Biochemist: The target is a DUF3144 domain-containing protein from Chromobacterium, possibly just one domain of it. The binder is an antibody Fv, numbered sequentially along each chain.

Target: MTSPSTLAKPPPAPSQEQQRLLSQTLDACAMAFNCFALLRSTLTALQSQTPPASHQYLLADLSIQVLDDYAARFQHLYAEVQQAPLEAVSETVTTEIPGA

Starting design: VH: EVQLQQSGAELVKPGASVKLSCTASGFTITDYFMHWVKQRPEKGLEWIGRILSAYDYTKYDPKFQDKATITADTSSNTAYLQLSSLTSEDTAVYYCAGALRKELDYWGQGTTLTVSS VL: DIQMTQSPASLSASVGETVTITCRASGNIGNELAWYQQKQGKSPQLLVYNANNLADGVPSRFSGSGSGTQYSLKINSLQPEDFGSYYCQHTYSSPWTFGGGTKLEIK

Backbone model:
């Protein structure tokens, strides 16, 4: 062995099951985001039919805020899964651990 | 007539907390979003957050998430802004505002907070 | 988060002139934009909501326009009482951020 520092091979591809789970997670986030976008458009249209300074107007506004809050949570999750999976899976799948 | 009356000026030391108040008359705060806005000289207006007190539902600008706490007391028709771990960056005028729609229709007179190091 | 870029930061004009202040949003805000006027030592006051609707009591020499990411406040025939600072704010999604402001000075 001429270079211990070169023992780290290119990280192996994630397992088929890990890739399937990551893909399913990304798909679920995208579905949720699209659903929230449609609901947001619908609530905005309904809100435009309510009188200004009315309780109904404020409830629609609250509903839109709640949708935005959850959409942001799924967008954040989507970005995290997209950014970290290969690096984390590579480290986790470091079957470079001898004896495995 | 709608009015938002804010509490008086505050002079506080760094590291302390302060609770500013905003009392509404002419409307019931459970029917409106109540907002808080910060203004420093030369910095303009910064949105802090809002509360819909009927549902105890709040939202903050992330910049203020660990600094500010917005609450309301429906029995006194009063919204509150609590600021923690005060520093000189918190020296500002703080406005409460009430929204009939999404925009800020009614504004309090402002409360000056001075954090003396 | 949507950022509002307001320009110019300051503006000098004579009584009777027409001025325009602009705001650019970093994303589409669906015309959910408000304009506020703040005179020295006073609280802000709403001028325009939903991009182009004048608030009650606002003189017709004020007008708002724009769509998508580009919005403007126009003041025709400037009057001495128009001196002050102007702010845009989007009301589309949290955080409901303000533009940096425009200080209007009358020559």
């Amino acid at each position: 062995m001429t270079s211990p520092s070169t023992l780290a091979k290119p990280p192996p591809a994630p397992s088929q099951e890990q890739q399937r789970l990551l893909s399913q997670t990304l798909d679920a986030c995208a579905m949720a985001f699209n659903c929230f976008a449609l609901l947001r458009s619908t609530l905005t249209a309904l809100q435009s039919q309510t009188p200004p300074a009315s309780h109904q107007y404020l409830l629609a506004d609250l509903s839109i805020q709640v949708l935005d809050d959850y959409a942001a949570r799924f967008q954040h999750l989507y970005a995290e899964v997209q950014q970290a999976p290969l690096e984390a899976v590579s480290e986790t799948v470091t079957t470079e651990i001898p004896g495995a | 007539e709608v009015q938002l009356q804010q509490s008086g000026a505050e002079l506080v030391k760094p590291g302390a907390s302060v609770k500013l108040s905003c009392t509404a008359s002419g409307f019931t705060i459970t029917d409106y979003f109540m907002h808080w806005v910060k203004q420093r000289p030369e910095k303009g207006l910064e949105w802090i957050g809002r509360i819909l007190s009927a549902y105890d539902y709040t939202k903050y600008d992330p910049k203020f998430q660990d600094k500010a706490t917005i609450t309301a007391d429906t029995s006194s028709n009063t919204a509150y802004l609590q600021l923690s771990s005060l520093t000189s960056e918190d020296t500002a005028v703080y406005y409460c505002a009430g929204a009939l729609r999404k925009e800020l229709d009614y504004w309090g007179q402002g409360t000056t907070l001075t954090v003396s190091s | 988060d949507i950022q509002m870029t307001q320009s110019p930061a300051s503006l000098s004009a004579s009584v009777g002139e027409t001025v325009t202040i602009t705001c650019r949003a970093s994303g589409n805000i669906g015309n959910e934009l408000a304009w506020y006027q703040q005179k020295q030592g006073k609280s802000p006051q709403l001028l325009v909501y939903n991009a182009n609707n004048l608030a009650d009591g606002v003189p017709s020499r004020f007008s708002g326009s724009g769509s998508g990411t580009q919005y403007s406040l126009k003041i025709n025939s400037l009057q001495p009482e128009d001196f002050g600072s102007y702010y845009c704010q989007h009301t589309y999604s949290s955080p409901w951020t303000f533009g940096g402001g425009t200080k209007l000075e009358i020559k």

Where is the site?

Structural biologist: It is mostly helical, spanning target R40 to D69, with a loop at P52 to S54. Target L58, L59, L62 and V66 offer hydrophobic surface, beside polar Q65 and acidic D61, D68 and D69. Every structure and binding effect here comes from prediction, not laboratory measurement.

Biochemist: The first trial is heavy D31->L + R50->I + Y55->S. In CDR-H1, D31 grazes target L58. In CDR-H2, R50 salt-bridges target D61 and hydrogen-bonds to Q65, while Y55 rests against target L59 and L62. If I only pay for improvements, does this qualify?

Structural biologist: It doesn't; predicted binding falls, and no reliable pose emerges. Removing both a charge pair and an aromatic ring is plausibly costly, though the mutations can't be separated.

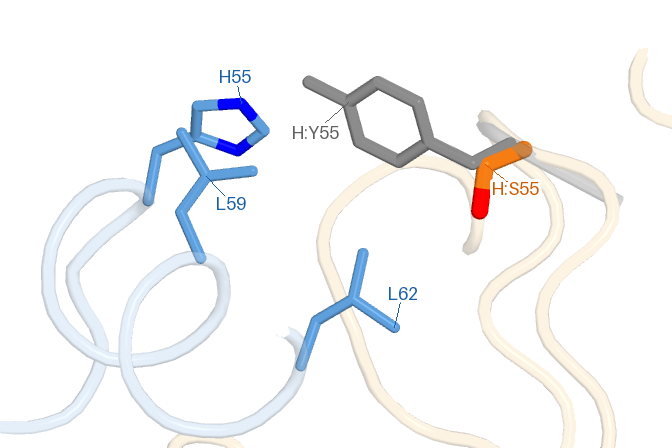
Heavy Y55->S overlaid on the baseline pose near target H55, L59 and L62, with the old side chain gray, the new orange and target residues blue. These views use one predicted model apiece and draw its polar contacts as dashes; the text follows the consensus of the predictions, so the two can differ.

Biochemist: Next is heavy Y57->P + T58->I + L100->M. Heavy Y57 covers target L62, Q65 and V66 and hydrogen-bonds to D69; heavy T58 brushes Q65. In CDR-H3, L100 meets target A53 through packing and a backbone hydrogen bond. Is stronger binding predicted?

Structural biologist: No, it appears weaker, with no dependable placement. Proline removes the tyrosine's contacts and may distort CDR-H2, but any of these mutations could contribute.

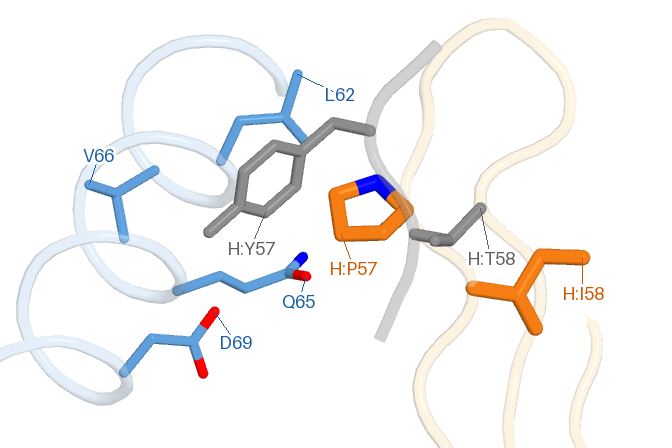
Heavy Y57->P + T58->I, with target L62, Q65, V66 and D69.

Biochemist: Heavy Y32, in CDR-H1, only skims target A53 and L58. Before I order Y32->F, is it better or worse than the baseline?

Structural biologist: Neither; the prediction is about the same. Phenylalanine settles against target A53, while heavy K102 loses its salt bridge to target D61. The hydroxyl seems dispensable.

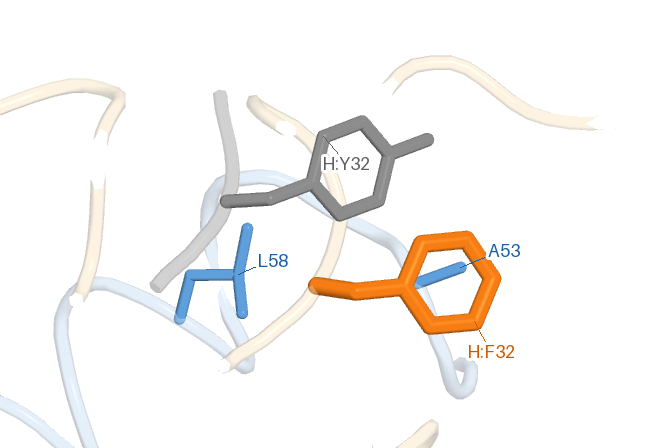
Heavy Y32->F, with target A53 and L58.

Biochemist: Heavy Y57->L + T58->Y revisits the tyrosine over target L62, Q65 and V66 and the threonine near Q65. Is complex formation favoured or disfavoured?

Structural biologist: Neither, as computed, but the antibody sits differently. The leucine lies against target A30, F33 and Y78, and the new tyrosine makes a backbone hydrogen bond with target Q82. So the tie doesn't show that the original site tolerates these mutations.

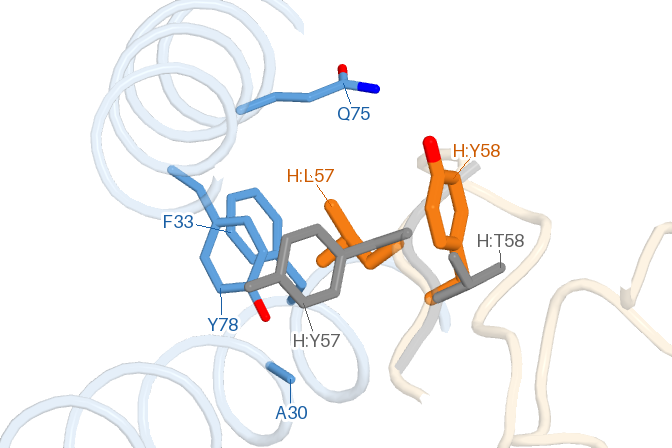
Heavy Y57->L + T58->Y, with the old binder laid onto the new pose beside target A30, F33, Q75 and Y78.

Biochemist: Take heavy Y32->G + heavy K102->P + light Y92->T. Heavy Y32 is peripheral; heavy K102, in CDR-H3, salt-bridges target D61 and hydrogen-bonds to Q47. Light Y92, in CDR-L3, leans on target R40 and makes a backbone hydrogen bond with it. Stronger, weaker or no change?

Structural biologist: Weaker, by prediction, and the pose is uncertain. A positive charge and two rings go together, so the cause is unresolved.

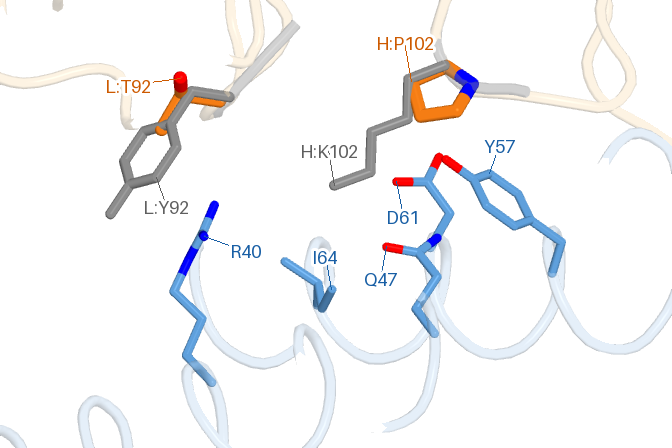
Heavy K102->P + light Y92->T overlaid on the baseline pose, with target R40, Q47, Y57, D61 and I64.

Biochemist: Light Y92->G changes only that partner of target R40. Is it a stronger binder than the baseline?

Structural biologist: No, it is modelled as weaker, without a trustworthy pose. Glycine could still make a backbone hydrogen bond, so I infer that the side chain matters, by packing against the arginine or steadying the loop.

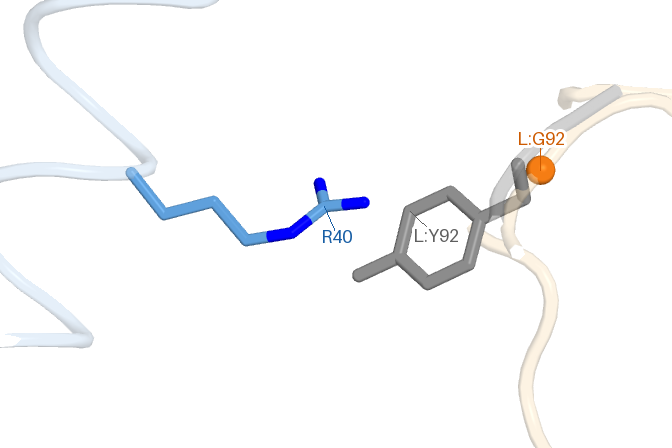
Light Y92->G, with target R40.

Biochemist: Heavy T30, in CDR-H1, has no consistent target contact. Does T30->S earn a place in my budget?

Structural biologist: It doesn't; predicted binding is flat. Serine makes no lasting contact either, so the missing methyl probably has little to do.

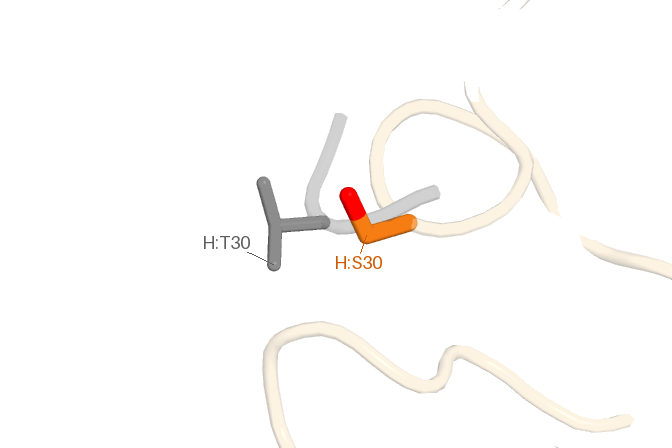
Heavy T30->S, with no target residue close enough to draw.

Biochemist: Heavy F33, also in CDR-H1, sits against target L58, D61 and L62. Is F33->W predicted to bind more strongly?

Structural biologist: Yes, it appears stronger, and becomes the baseline. Tryptophan keeps the L62 contact and hydrogen-bonds to target D61. Its ring NH offers a donor that phenylalanine lacks, which probably suits this boundary between leucines and an acid. The gain comes despite heavy Y57 losing its packing with target V66, and heavy K59 its packing with target D69.

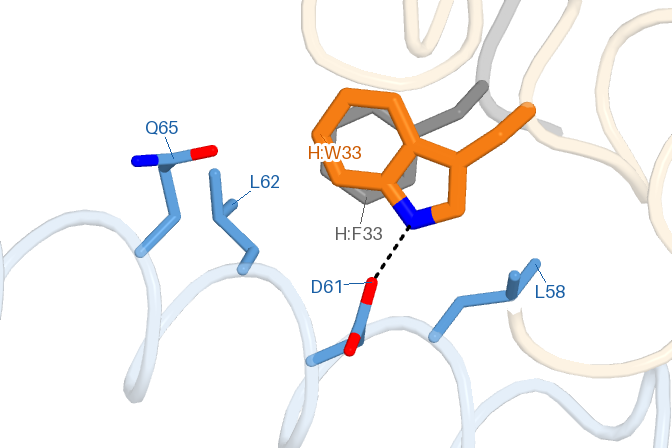
Heavy F33->W, with target L58, D61, L62 and Q65.

Biochemist: Now heavy L100->V + light S93->F. Heavy L100 bonds backbone to backbone with target A53; light S93, in CDR-L3, just reaches target R40 and D68. Would I be ordering something better or worse?

Structural biologist: Neither; expected binding is similar. Valine keeps the bond and touches target P52, while phenylalanine contacts target R40 and D68. Light E32 gains a salt bridge to target R40, and light S94 a hydrogen bond to target Q65. These additions don't explain the tie, and the baseline stays.

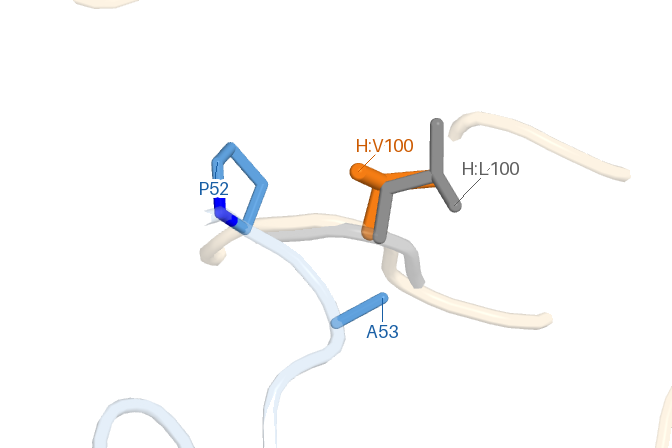
Heavy L100->V, with target P52 and A53.

Biochemist: Light S93->H + S94->P replaces serines that lightly touch the target, the first at R40 and D68, the second at Q65. Does that favour the complex?

Structural biologist: It is strongly disfavoured in the prediction, and no convincing pose remains. Such faint contacts hardly explain that. Proline might reshape CDR-L3, though histidine could share responsibility.

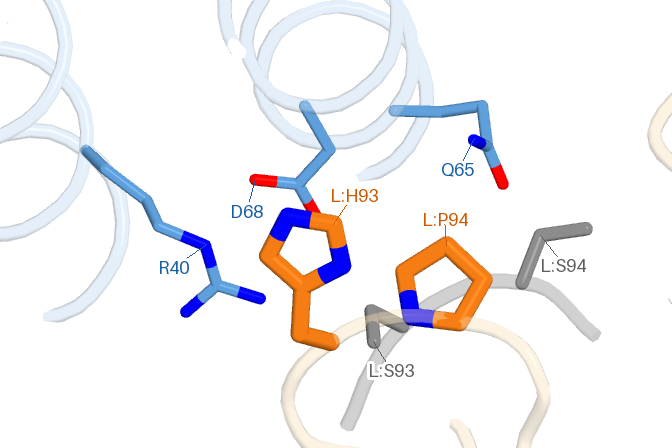
Light S93->H + S94->P, with target R40, Q65 and D68.

Biochemist: Consider heavy Y32->F + heavy L100->T + light S93->R. Heavy Y32 now rests on target A53, heavy L100 bonds to that residue's backbone, and light S93 grazes target R40 and D68. Which bin: stronger, weaker or unchanged?

Structural biologist: Stronger, as predicted, so all three carry forward. Arginine salt-bridges target D68, despite lying near positive R40. Threonine keeps the backbone bond and packs against A53, while phenylalanine only brushes target L58. Heavy L52 also gains contact with target L62, and light S94 hydrogen-bonds to target Q65. The new charge pair is a plausible explanation, especially as heavy Y32->F was neutral earlier, but it isn't isolated.

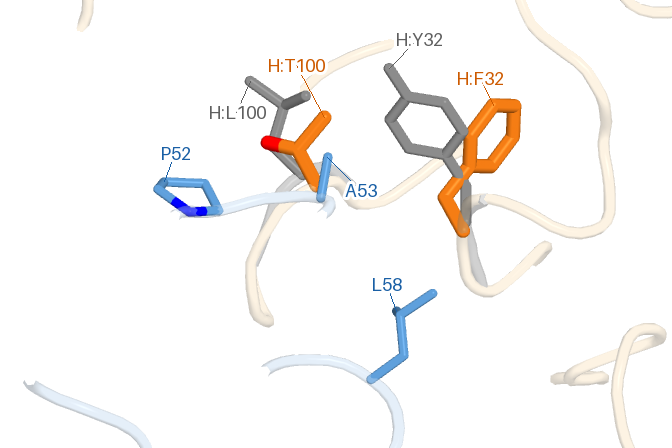
Heavy L100->T + Y32->F, with target P52, A53 and L58.

Biochemist: In heavy L52->A + light W96->F, the CDR-H2 leucine starts against target L58 and L62, and the CDR-L3 tryptophan scarcely reaches target D61. Is this stronger than the baseline?

Structural biologist: Yes, it is computed to be stronger, and both mutations are kept. Alanine only skims target L58, and phenylalanine target Q65. However, the heavy T30 backbone and heavy D31 now hydrogen-bond to target H55, and heavy W33 packs against target L58. Less bulk may let CDR-H1 settle closer, though neither mutation can take sole credit.

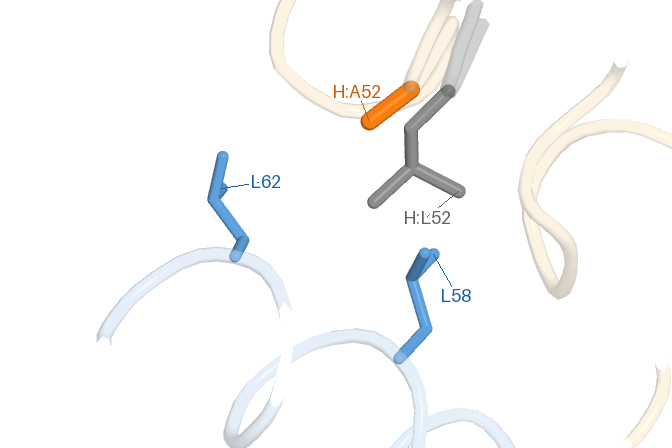
Heavy L52->A, with target L58 and L62.

Biochemist: Light S94 now hydrogen-bonds to target Q65. Does S94->D qualify as an improvement worth paying for?

Structural biologist: It doesn't; predicted binding drops sharply. Aspartate adds packing and a backbone hydrogen bond at Q65, and heavy A52 and Y55 gain contact with target L58. But light R93 leaves the vicinity of target R40 and loses its salt bridge to D68. An extra negative charge probably suits this acidic helix poorly and may divert the neighbouring arginine.

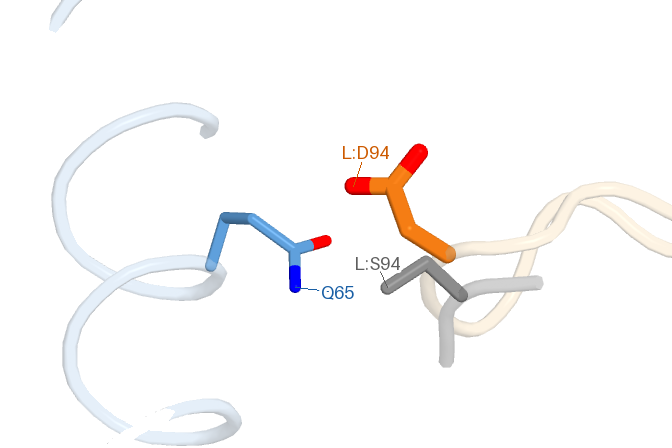
Light S94->D, with target Q65.

Biochemist: Back in CDR-H3, heavy T100 packs and bonds with target A53, and heavy R101 lies against target P52 and Y57. Is T100->S + R101->P predicted to bind more tightly?

Structural biologist: No, it appears weaker. Proline retains only the P52 contact, and serine merely grazes P52, with the A53 backbone bond gone. Leucine, valine and threonine all kept that bond, so a changed loop shape or too small a side chain may be responsible.

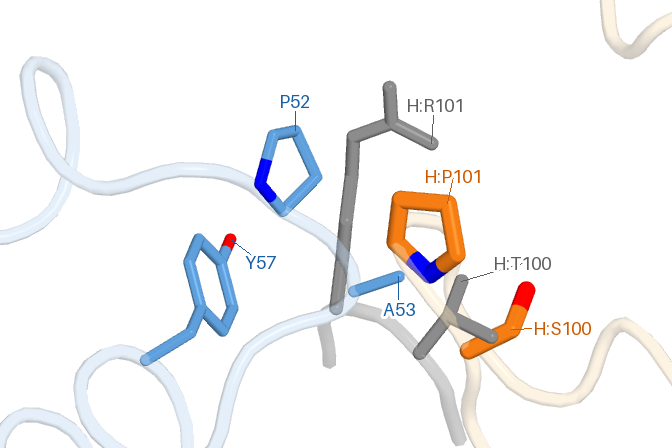
Heavy T100->S + R101->P, with target P52, A53 and Y57.

Biochemist: Heavy Y55 now hydrogen-bonds to target H55 and covers H55, L59 and L62. If I order Y55->G, is it better or worse?

Structural biologist: Worse; modelled binding declines. Glycine keeps just a faint contact with L62. The ring probably shields the leucines while its hydroxyl serves the histidine, consistent with the earlier setback that included serine here.

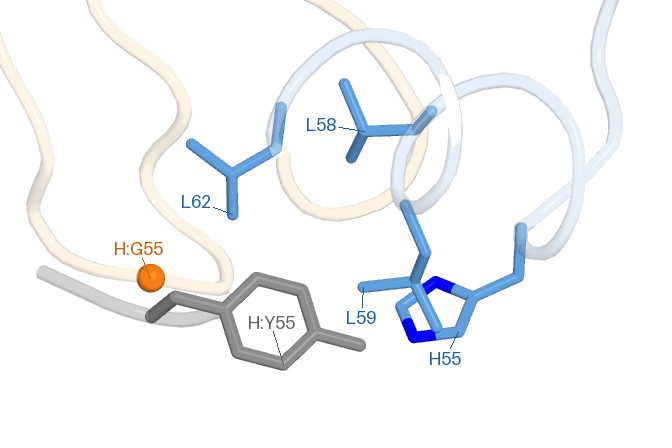
Heavy Y55->G, with target H55, L58, L59 and L62.

Biochemist: Heavy R50 and K102 both salt-bridge target D61, and R50 also hydrogen-bonds to target Q65. Is the complex favoured or disfavoured by R50->Y + K102->H?

Structural biologist: Heavily disfavoured, the prediction says, with no credible pose. Tyrosine is neutral and histidine mostly so, which probably leaves D61 without a countercharge. Their separate costs are unknown.

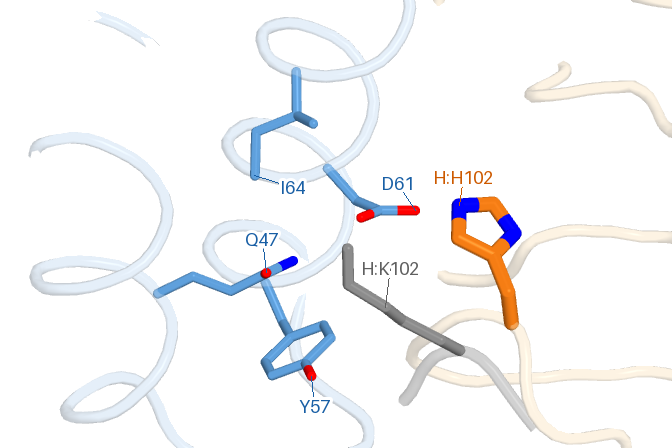
Heavy K102->H overlaid on the baseline pose, with target Q47, Y57, D61 and I64.

Biochemist: Take heavy Y57->Q + light E32->D + light R93->Y. Heavy Y57 spans target L62, Q65 and V66 and bonds to D69. Light E32, in CDR-L1, grazes target R40, and light R93 salt-bridges target D68. Stronger, weaker or no change?

Structural biologist: Weaker, as computed. Glutamine keeps only L62, aspartate has no steady contact, and tyrosine touches D68 without a charge pair. Heavy K102 trades packing with target D61 for a hydrogen bond to Q47, and light S94 loses its bond to target Q65. Reduced coverage and charge pairing probably both contribute.

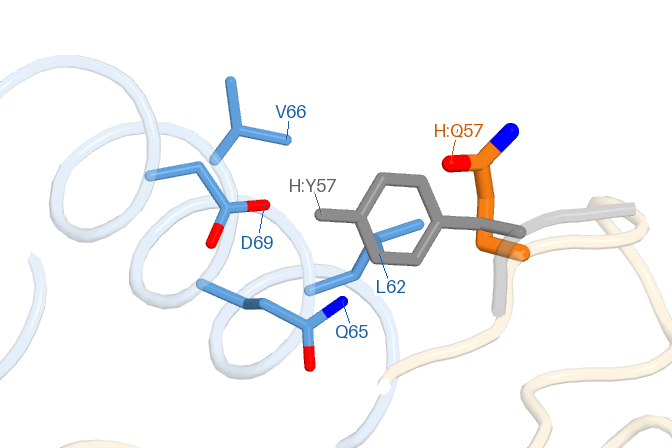
Heavy Y57->Q, with target L62, Q65, V66 and D69.

Biochemist: Light Y92 still holds target R40, while light F96 brushes target Q65. Is Y92->P + F96->A stronger than the baseline?

Structural biologist: No, it is expected to be weaker. Neither replacement keeps a steady contact. Heavy W33 and K102 stop packing against target D61, and light R93 against target D68. These rings may support the surrounding interface, which fits the earlier glycine result at light 92.

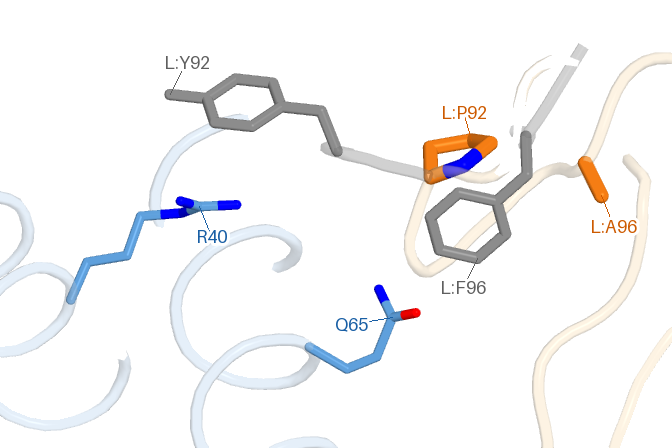
Light Y92->P + F96->A, with target R40 and Q65.

Biochemist: Which design comes out best overall?

Structural biologist: The one carrying heavy Y32->F + F33->W + L52->A + L100->T and light S93->R + W96->F. It is predicted to bind far better than the start, with a moderately confident interface.

Final design: VH: EVQLQQSGAELVKPGASVKLSCTASGFTITDFWMHWVKQRPEKGLEWIGRIASAYDYTKYDPKFQDKATITADTSSNTAYLQLSSLTSEDTAVYYCAGATRKELDYWGQGTTLTVSS VL: DIQMTQSPASLSASVGETVTITCRASGNIGNELAWYQQKQGKSPQLLVYNANNLADGVPSRFSGSGSGTQYSLKINSLQPEDFGSYYCQHTYRSPFTFGGGTKLEIK

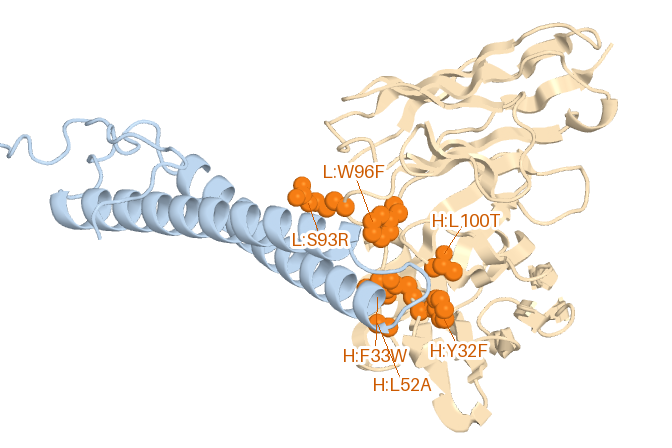
The final complex, with the target pale blue, the binder pale orange and side chains that differ from the start as orange spheres.

Biochemist: What does this target want from a binder?

Structural biologist: The predictions favour positive side chains facing its acids: heavy R50 and K102 at target D61, heavy K59 at target D69, and light R93 at target D68. They favour aromatics that also hydrogen-bond, namely heavy W33, Y55 and Y57, over the surface around target L62, plus light Y92 against target R40. Of these, heavy W33, heavy Y55 and light Y92 have support from single mutations.

Heavy 100 seems to need a residue that preserves the backbone bond to target A53, and light 94 suits a small, neutral hydrogen-bonding partner for target Q65. Less bulk at heavy 52 and light 96 is favoured as a pair. Avoid an acid at light 94, stripping the contacting rings, or removing both countercharges from target D61. Be wary of proline in these loops too: every variant introducing one fares worse in the predictions, though always alongside other mutations.